The binder covers a mostly helical surface of PaREP6, a protein from Thermoproteota, where aromatic and aliphatic side chains lie among acidic residues and asparagines. It is an 81-residue minibinder that meets this surface with three strands, a loop and its second helix.

Target sequence: MEDFKKFKEEAREIRRKYANWDFINSLSPRLKYALVYYIEEGDLYIASRIAGITMEEMNELRIKANIPNVN

Starting binder, the first running best: ELKVEIYLFKSDGELNLFIRVMSDSEKRNIDEDVKIVMKAVKKVFKKYKLKEKTLSRIEKILRRKYKYGGNFSFLVNVEKA

Backbone model:
Amino acid sequence: MEDFKKFKEEAREIRRKYANWDFINSLSPRLKYALVYYIEEGDLYIASRIAGITMEEMNELRIKANIPNVN
Amino acid sequence: ELKVEIYLFKSDGELNLFIRVMSDSEKRNIDEDVKIVMKAVKKVFKKYKLKEKTLSRIEKILRRKYKYGGNFSFLVNVEKA
């Protein structure tokens, strides 16, 4: 069943599943919070604003944290 | 009102297109909205001479995201032609 809530939950679970939590937990509190936000919501722009960095830098951080880009 | 924000940036050696769509309207025609967004995306593709093969993928993502409502974003890799 296609369902707005179900697809969003599945994408969130995929991001959570593959994320490298050892790496994430080693970061400053601000960067950790921004990555957790990205895992939960999937919005790179807002995550970059939380982190106080550019979207380029935020995308590099996402890749380092092994968080897949789920569309 | 329909707002479309498009960001193009290089990250990890790859060119990325970030698309953010925001709507404050209770009633939207998905086909019309997708046309509006794709028109804006195509302008960016023409301006930066990007390979047009990605356009169909972007449209498919748009149509799926619109099923969730009028506020969403997504990131895709794109290539210069």

Nothing here is measured at the bench: every structure is modelled, and each effect is judged from the computed interface.

## Trial 1: Tyr68

It would seem that leucine in place of Tyr68 leaves predicted affinity far lower. On the binder's second helix, the tyrosine rests against target Asp3, Phe4 and Phe7, whereas the variant cannot be placed reliably. Leucine probably lacks the reach and flat face that suit this aromatic patch.

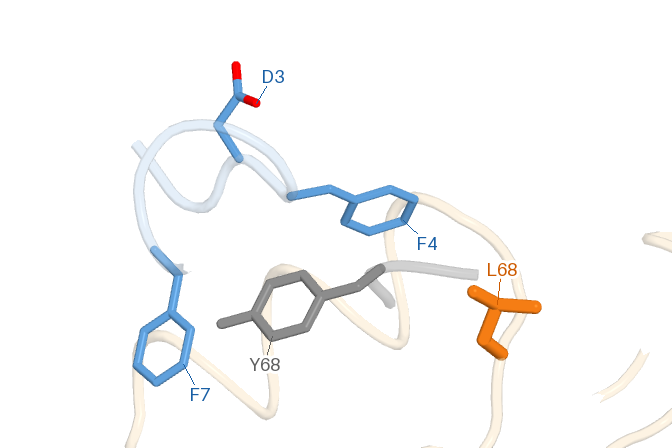
Leucine (orange) in place of Tyr68 (gray), overlaid on the earlier pose, with target Asp3, Phe4 and Phe7 (blue). These views use one predicted model apiece and draw its polar contacts as dashes; a bond that most other predictions lack is treated as absent in the text.

## Trial 2: Arg64, Lys65 and Ser73

In silico, glutamate in place of Arg64, with alanines in place of Lys65 and Ser73, should sharply lower affinity. Beforehand, Arg64 lies against target Phe7 and hydrogen-bonds to the Asn71 backbone, Lys65 grazes target Asn71, and Ser73 hydrogen-bonds to target Asp43. The variant has no dependable binding mode. Lost hydrogen bonds may contribute, but no single mutation can be blamed.

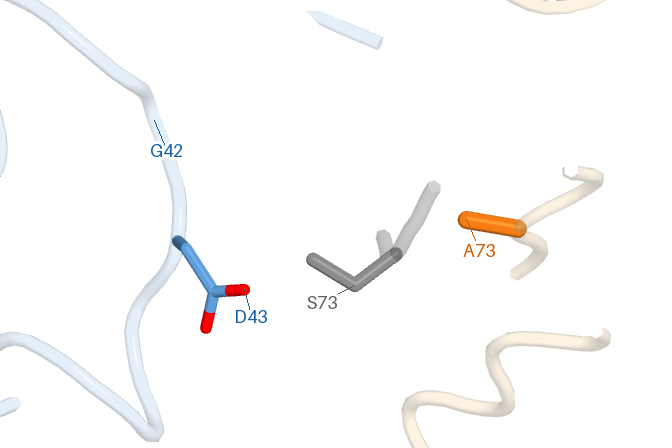
Alanine in place of Ser73, overlaid on the earlier pose, with target Gly42 and Asp43.

## Trial 3: Tyr7, Asp12 and Leu75

The variant with phenylalanine in place of Tyr7, lysine in place of Asp12 and tyrosine in place of Leu75 looks, as modelled, like a far worse binder than the running best. Originally, Tyr7 meets target Tyr45 and Met55, and Asp12 meets target Ile63. Leu75 contacts target Leu44 and Asn69, its backbone bonding to Asn69 and Asn71. No convincing complex emerges, leaving the cause unresolved.

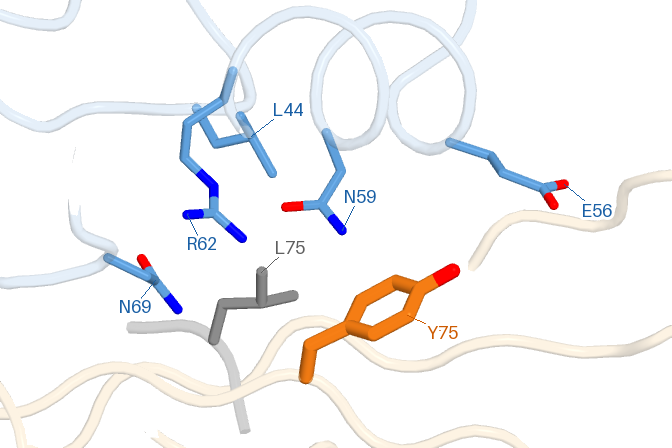
Tyrosine in place of Leu75, with target Leu44, Glu56, Asn59, Arg62 and Asn69.

## Trial 4: Ser11

Threonine in place of Ser11 would seem to leave computed affinity higher. This first-strand residue keeps its hydrogen bond to target Asn59, gives up one to the Glu56 backbone, and now touches Glu60 and Ile63, while binder Asp12 loosens from Ile63. The added methyl group plausibly improves the fit against the target helix. The mutation is carried forward.

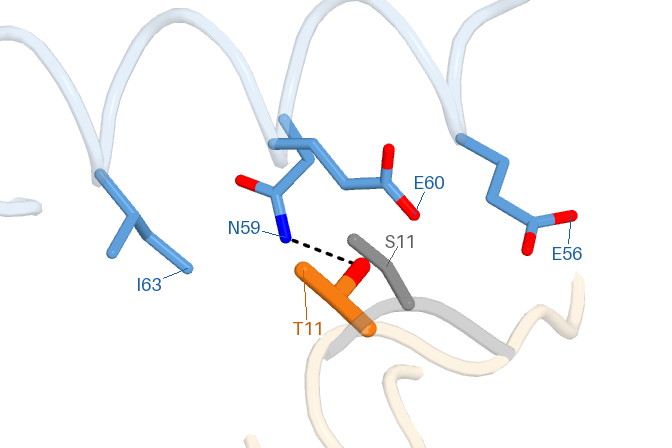
Threonine in place of Ser11, with target Glu56, Asn59, Glu60 and Ile63.

## Trial 5: Lys10

In silico, methionine in place of Lys10 should greatly lower affinity. The first-strand lysine only brushes target Glu56, yet the variant finds no reliable pose. So faint a contact does not explain the loss, although positive charge may help near this acidic stretch.

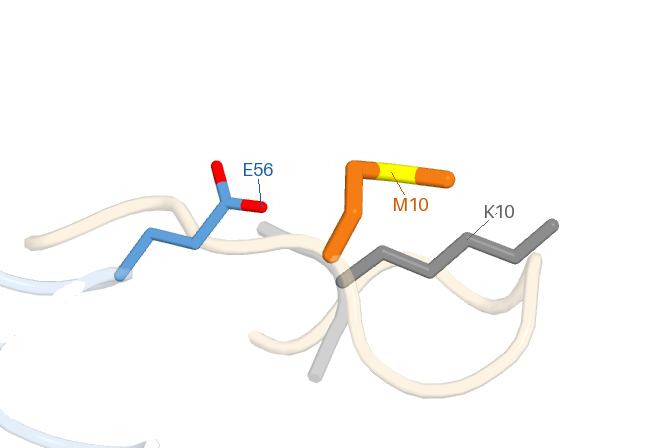
Methionine in place of Lys10, overlaid on the earlier pose, with target Glu56.

## Trial 6: Phe18

The variant with valine in place of Phe18 looks like a far better predicted binder than the running best. From the second strand, phenylalanine reaches target Leu44, Tyr45 and Met55; valine retains only Met55, and binder Leu75 also leaves Leu44. In exchange, hydrogen bonds form from binder Arg20 to target Tyr45 and from the binder's Ser73 backbone to target Asp43. The smaller side chain may let the sheet settle more comfortably. Valine is kept.

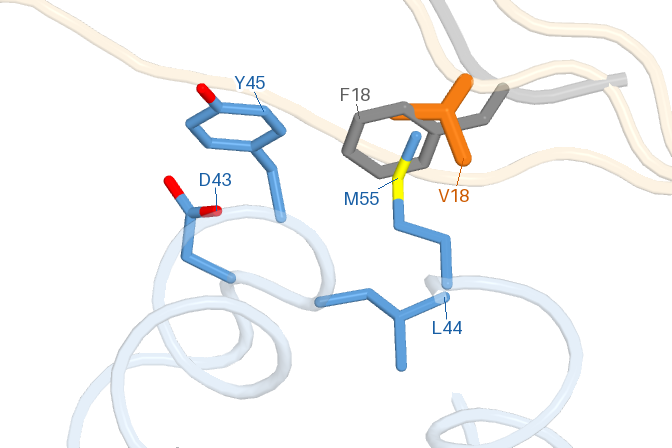
Valine in place of Phe18, with target Asp43, Leu44, Tyr45 and Met55.

## Trial 7: Lys10, Asp12 and Asp33

It would seem that arginines in place of Lys10 and Asp12, with glutamate in place of Asp33, leave modelled affinity higher. In the binder's loop, Asp12 merely skims target Ile63, whereas Arg12 lies along Glu60 and Ile63 and forms a salt bridge with Glu60. Position 10 still grazes target Glu56, and position 33, on the first helix, has no lasting contact either way. Better charge matching is plausible, but no mutation is isolated. All three are carried forward.

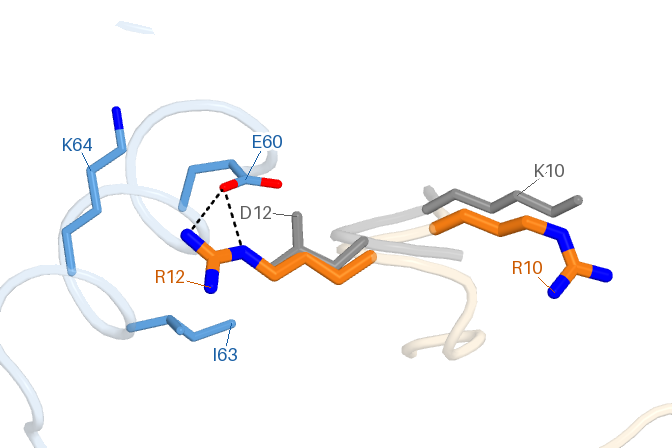
Arginines in place of Asp12 and Lys10, with target Glu60, Ile63 and Lys64.

## Trial 8: Ser73

In silico, histidine in place of Ser73 should lower affinity steeply. The third-strand serine bonds to target Asp43 through both backbone and side chain. Histidine instead bonds to the target's Gly42 backbone and leans on Gly42 and Asp43. Binder Arg20 trades its Tyr45 hydrogen bond for a salt bridge with Asp43, and the second helix loses interactions with target Phe4 and Phe7. The ring appears too bulky for this close approach, and serine stays.

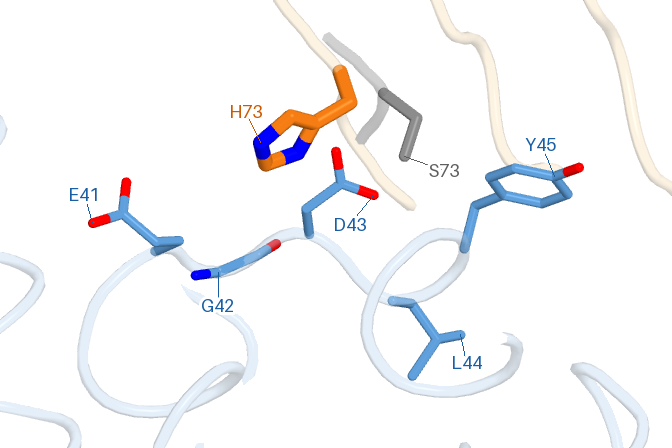
Histidine in place of Ser73, with target Glu41 through Tyr45.

## Trial 9: Tyr7

The variant with phenylalanine in place of Tyr7 looks, by prediction, like neither a better nor a worse binder than the running best. This first-strand ring keeps its contact with target Met55 and adds Tyr45. The hydroxyl seems dispensable, but with no gain the running best retains tyrosine.

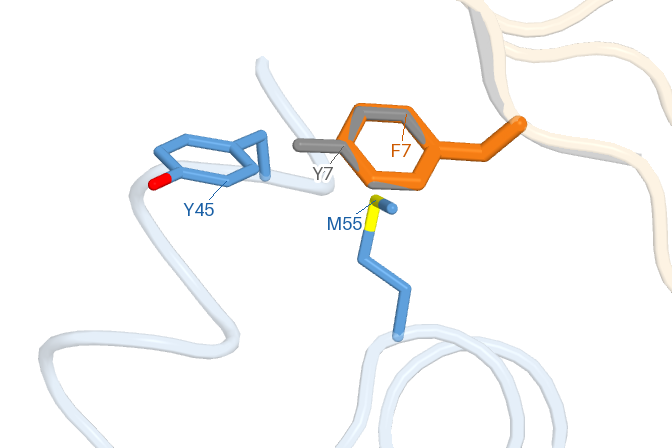
Phenylalanine in place of Tyr7, with target Tyr45 and Met55.

## Trial 10: Lys67

It would seem that tryptophan in place of Lys67 leaves expected affinity much lower. The second-helix lysine lies against target Phe4, while tryptophan finds no stable partner. The binder shifts, Arg20 losing its bond to target Tyr45 and Tyr68 its hold on target Phe4. A slim, flexible chain may fit where a rigid indole cannot.

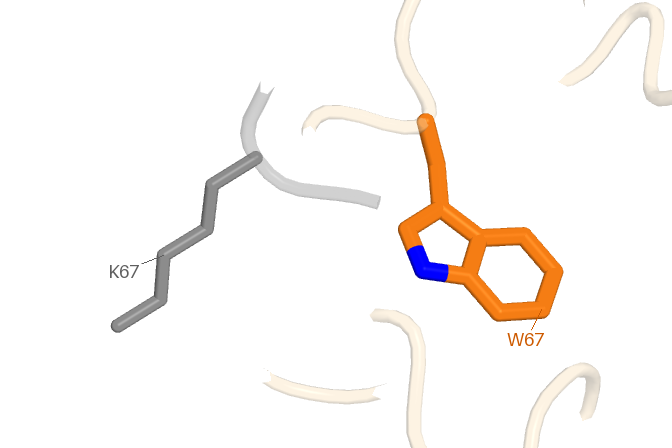
Tryptophan in place of Lys67, with the old binder overlaid on the new pose and no target residue near enough to draw.

## Trial 11: Phe74

In silico, tyrosine in place of Phe74 should cut affinity severely. Either third-strand ring makes only glancing contact with target Asn71. However, Asn71 loses its contact with binder Ile61 and its bond to the binder's Leu75 backbone, even as Leu75 regains target Leu44. The hydroxyl may act indirectly, disturbing how strand and helix receive the target's C-terminus.

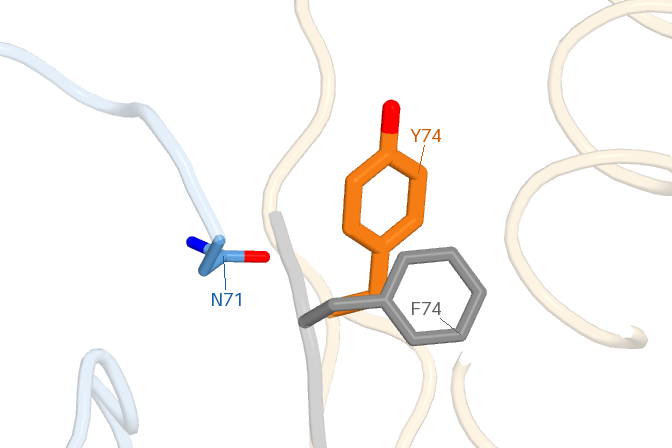
Tyrosine in place of Phe74, with target Asn71.

## Trial 12: Phe9

The variant with tyrosine in place of Phe9 looks, as computed, like a much worse binder than the running best. On the first strand, phenylalanine spans target Met55, Glu56 and Asn59. Tyrosine loses Asn59, binder Thr11 no longer nestles against that residue, and binder Tyr68 loses its bond to the target's Phe4 backbone. The site probably accommodates an added hydroxyl poorly.

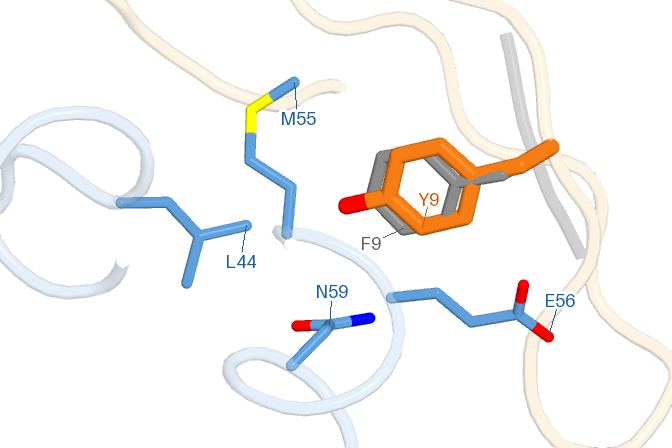
Tyrosine in place of Phe9, with target Leu44, Met55, Glu56 and Asn59.

## Trial 13: Arg20

Alanine in place of Arg20 would seem to leave predicted affinity far lower. The second-strand arginine both rests on target Tyr45 and hydrogen-bonds to it, and without it no trustworthy complex is found. Alanine has neither the length nor the side-chain donors, which likely accounts for the drop.

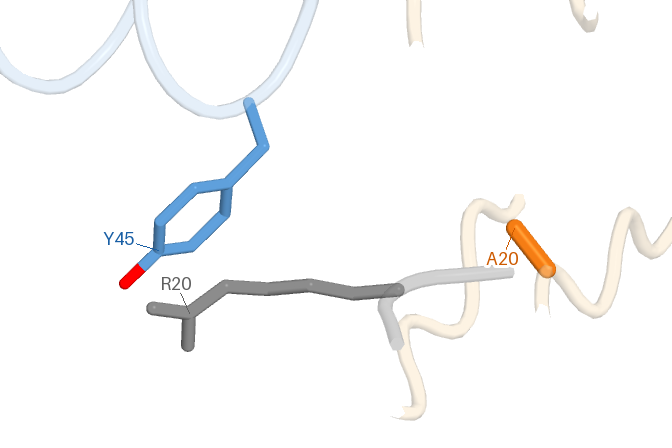
Alanine in place of Arg20, overlaid on the earlier pose, with target Tyr45.

## Trial 14: Ile61

In silico, glutamine in place of Ile61 should lower affinity. The second-helix isoleucine sits against target Asn71. Glutamine hydrogen-bonds to it instead, while the bond from the binder's Leu75 backbone to Asn71 disappears. The new amide may compete with a more useful backbone interaction.

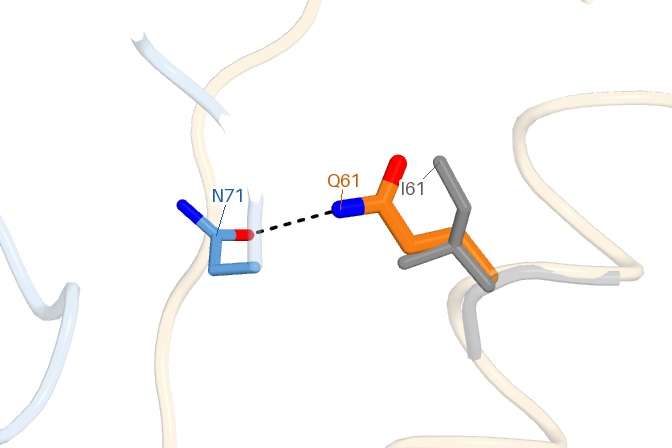
Glutamine in place of Ile61, with target Asn71.

## Trial 15: Val18

The variant with phenylalanine in place of Val18 looks like a far worse predicted binder than the running best. The restored ring adds target Leu44 and Tyr45 to the Met55 contact. Meanwhile binder Arg20 loses its bond to Tyr45, and binder Tyr68 loses its bond to target Phe4 and its contact with Lys8. This mirrors trial 6, again suggesting that bulk here compromises the fit elsewhere.

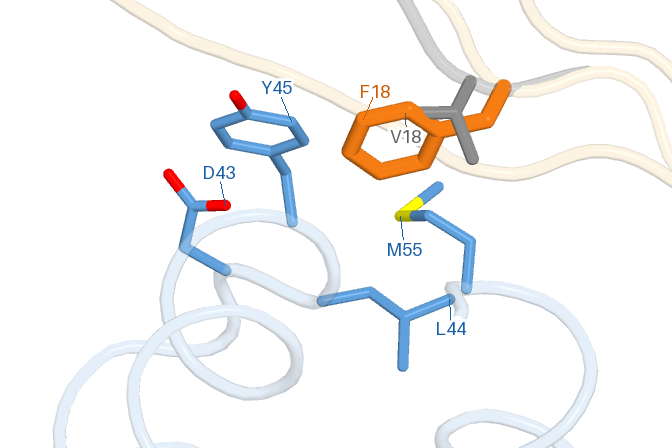
Phenylalanine in place of Val18, with target Asp43, Leu44, Tyr45 and Met55.

## Trial 16: Arg12

It would seem that lysine in place of Arg12 leaves modelled affinity about where it was. Arginine touches target Ile63 and pairs with Glu60, whereas lysine holds no persistent contact. The salt bridge therefore appears unnecessary, and the gain in trial 7 may come from removing aspartate, from overall charge or from the accompanying mutations. Arginine stays.

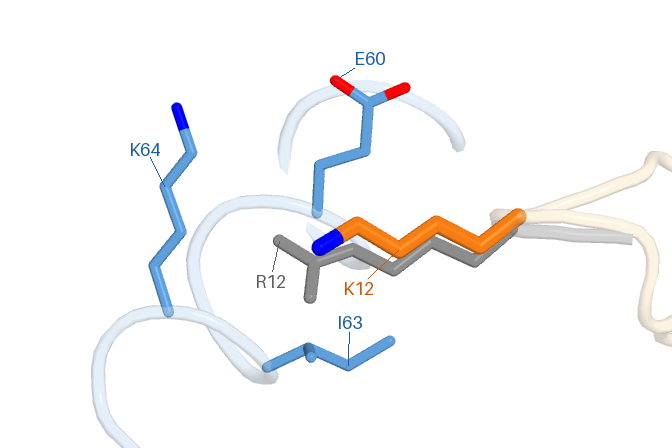
Lysine in place of Arg12, with target Glu60, Ile63 and Lys64.

## What the predictions favor

The overall best is the design from trial 7: ELKVEIYLFRTRGELNLVIRVMSDSEKRNIDEEVKIVMKAVKKVFKKYKLKEKTLSRIEKILRRKYKYGGNFSFLVNVEKA

It carries Arg10, Thr11, Arg12, Val18 and Glu33, and is predicted to bind far better than the start, with a confidently modelled interface.

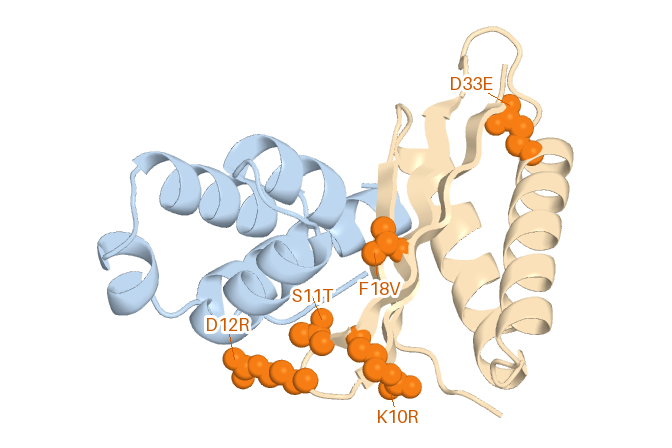
The final complex, with the target pale blue, the binder pale orange and side chains that differ from the start as orange spheres.

Around target Met55, the predictions favor carefully sized side chains on the binder: phenylalanine at 9, valine at 18, and either tyrosine or phenylalanine at 7. Polar partners flank them, with binder Thr11 meeting target Asn59, Arg20 meeting Tyr45, and the small Ser73 meeting Asp43. Near target Glu56 and Glu60, either lysine or arginine appears acceptable at binder positions 10 and 12.

The target's Phe4 and Phe7 patch is best served by binder Tyr68 and the long chains of Arg64 and Lys67. Target Asn69 and Asn71 bond to the backbone of binder Leu75, apparently supported by nonpolar Ile61 and Phe74. Arg64 and Leu75 are only mutated alongside other residues, so their individual importance remains an inference.

The predictions disfavor bulky rings at binder positions 18, 67 and 73, added hydroxyls at 9 and 74, methionine at 10, glutamine at 61, and trimming of 20 or 68. Extra local contacts do not seem to pay when they cost the hydrogen bonds that seat the rest of the binder.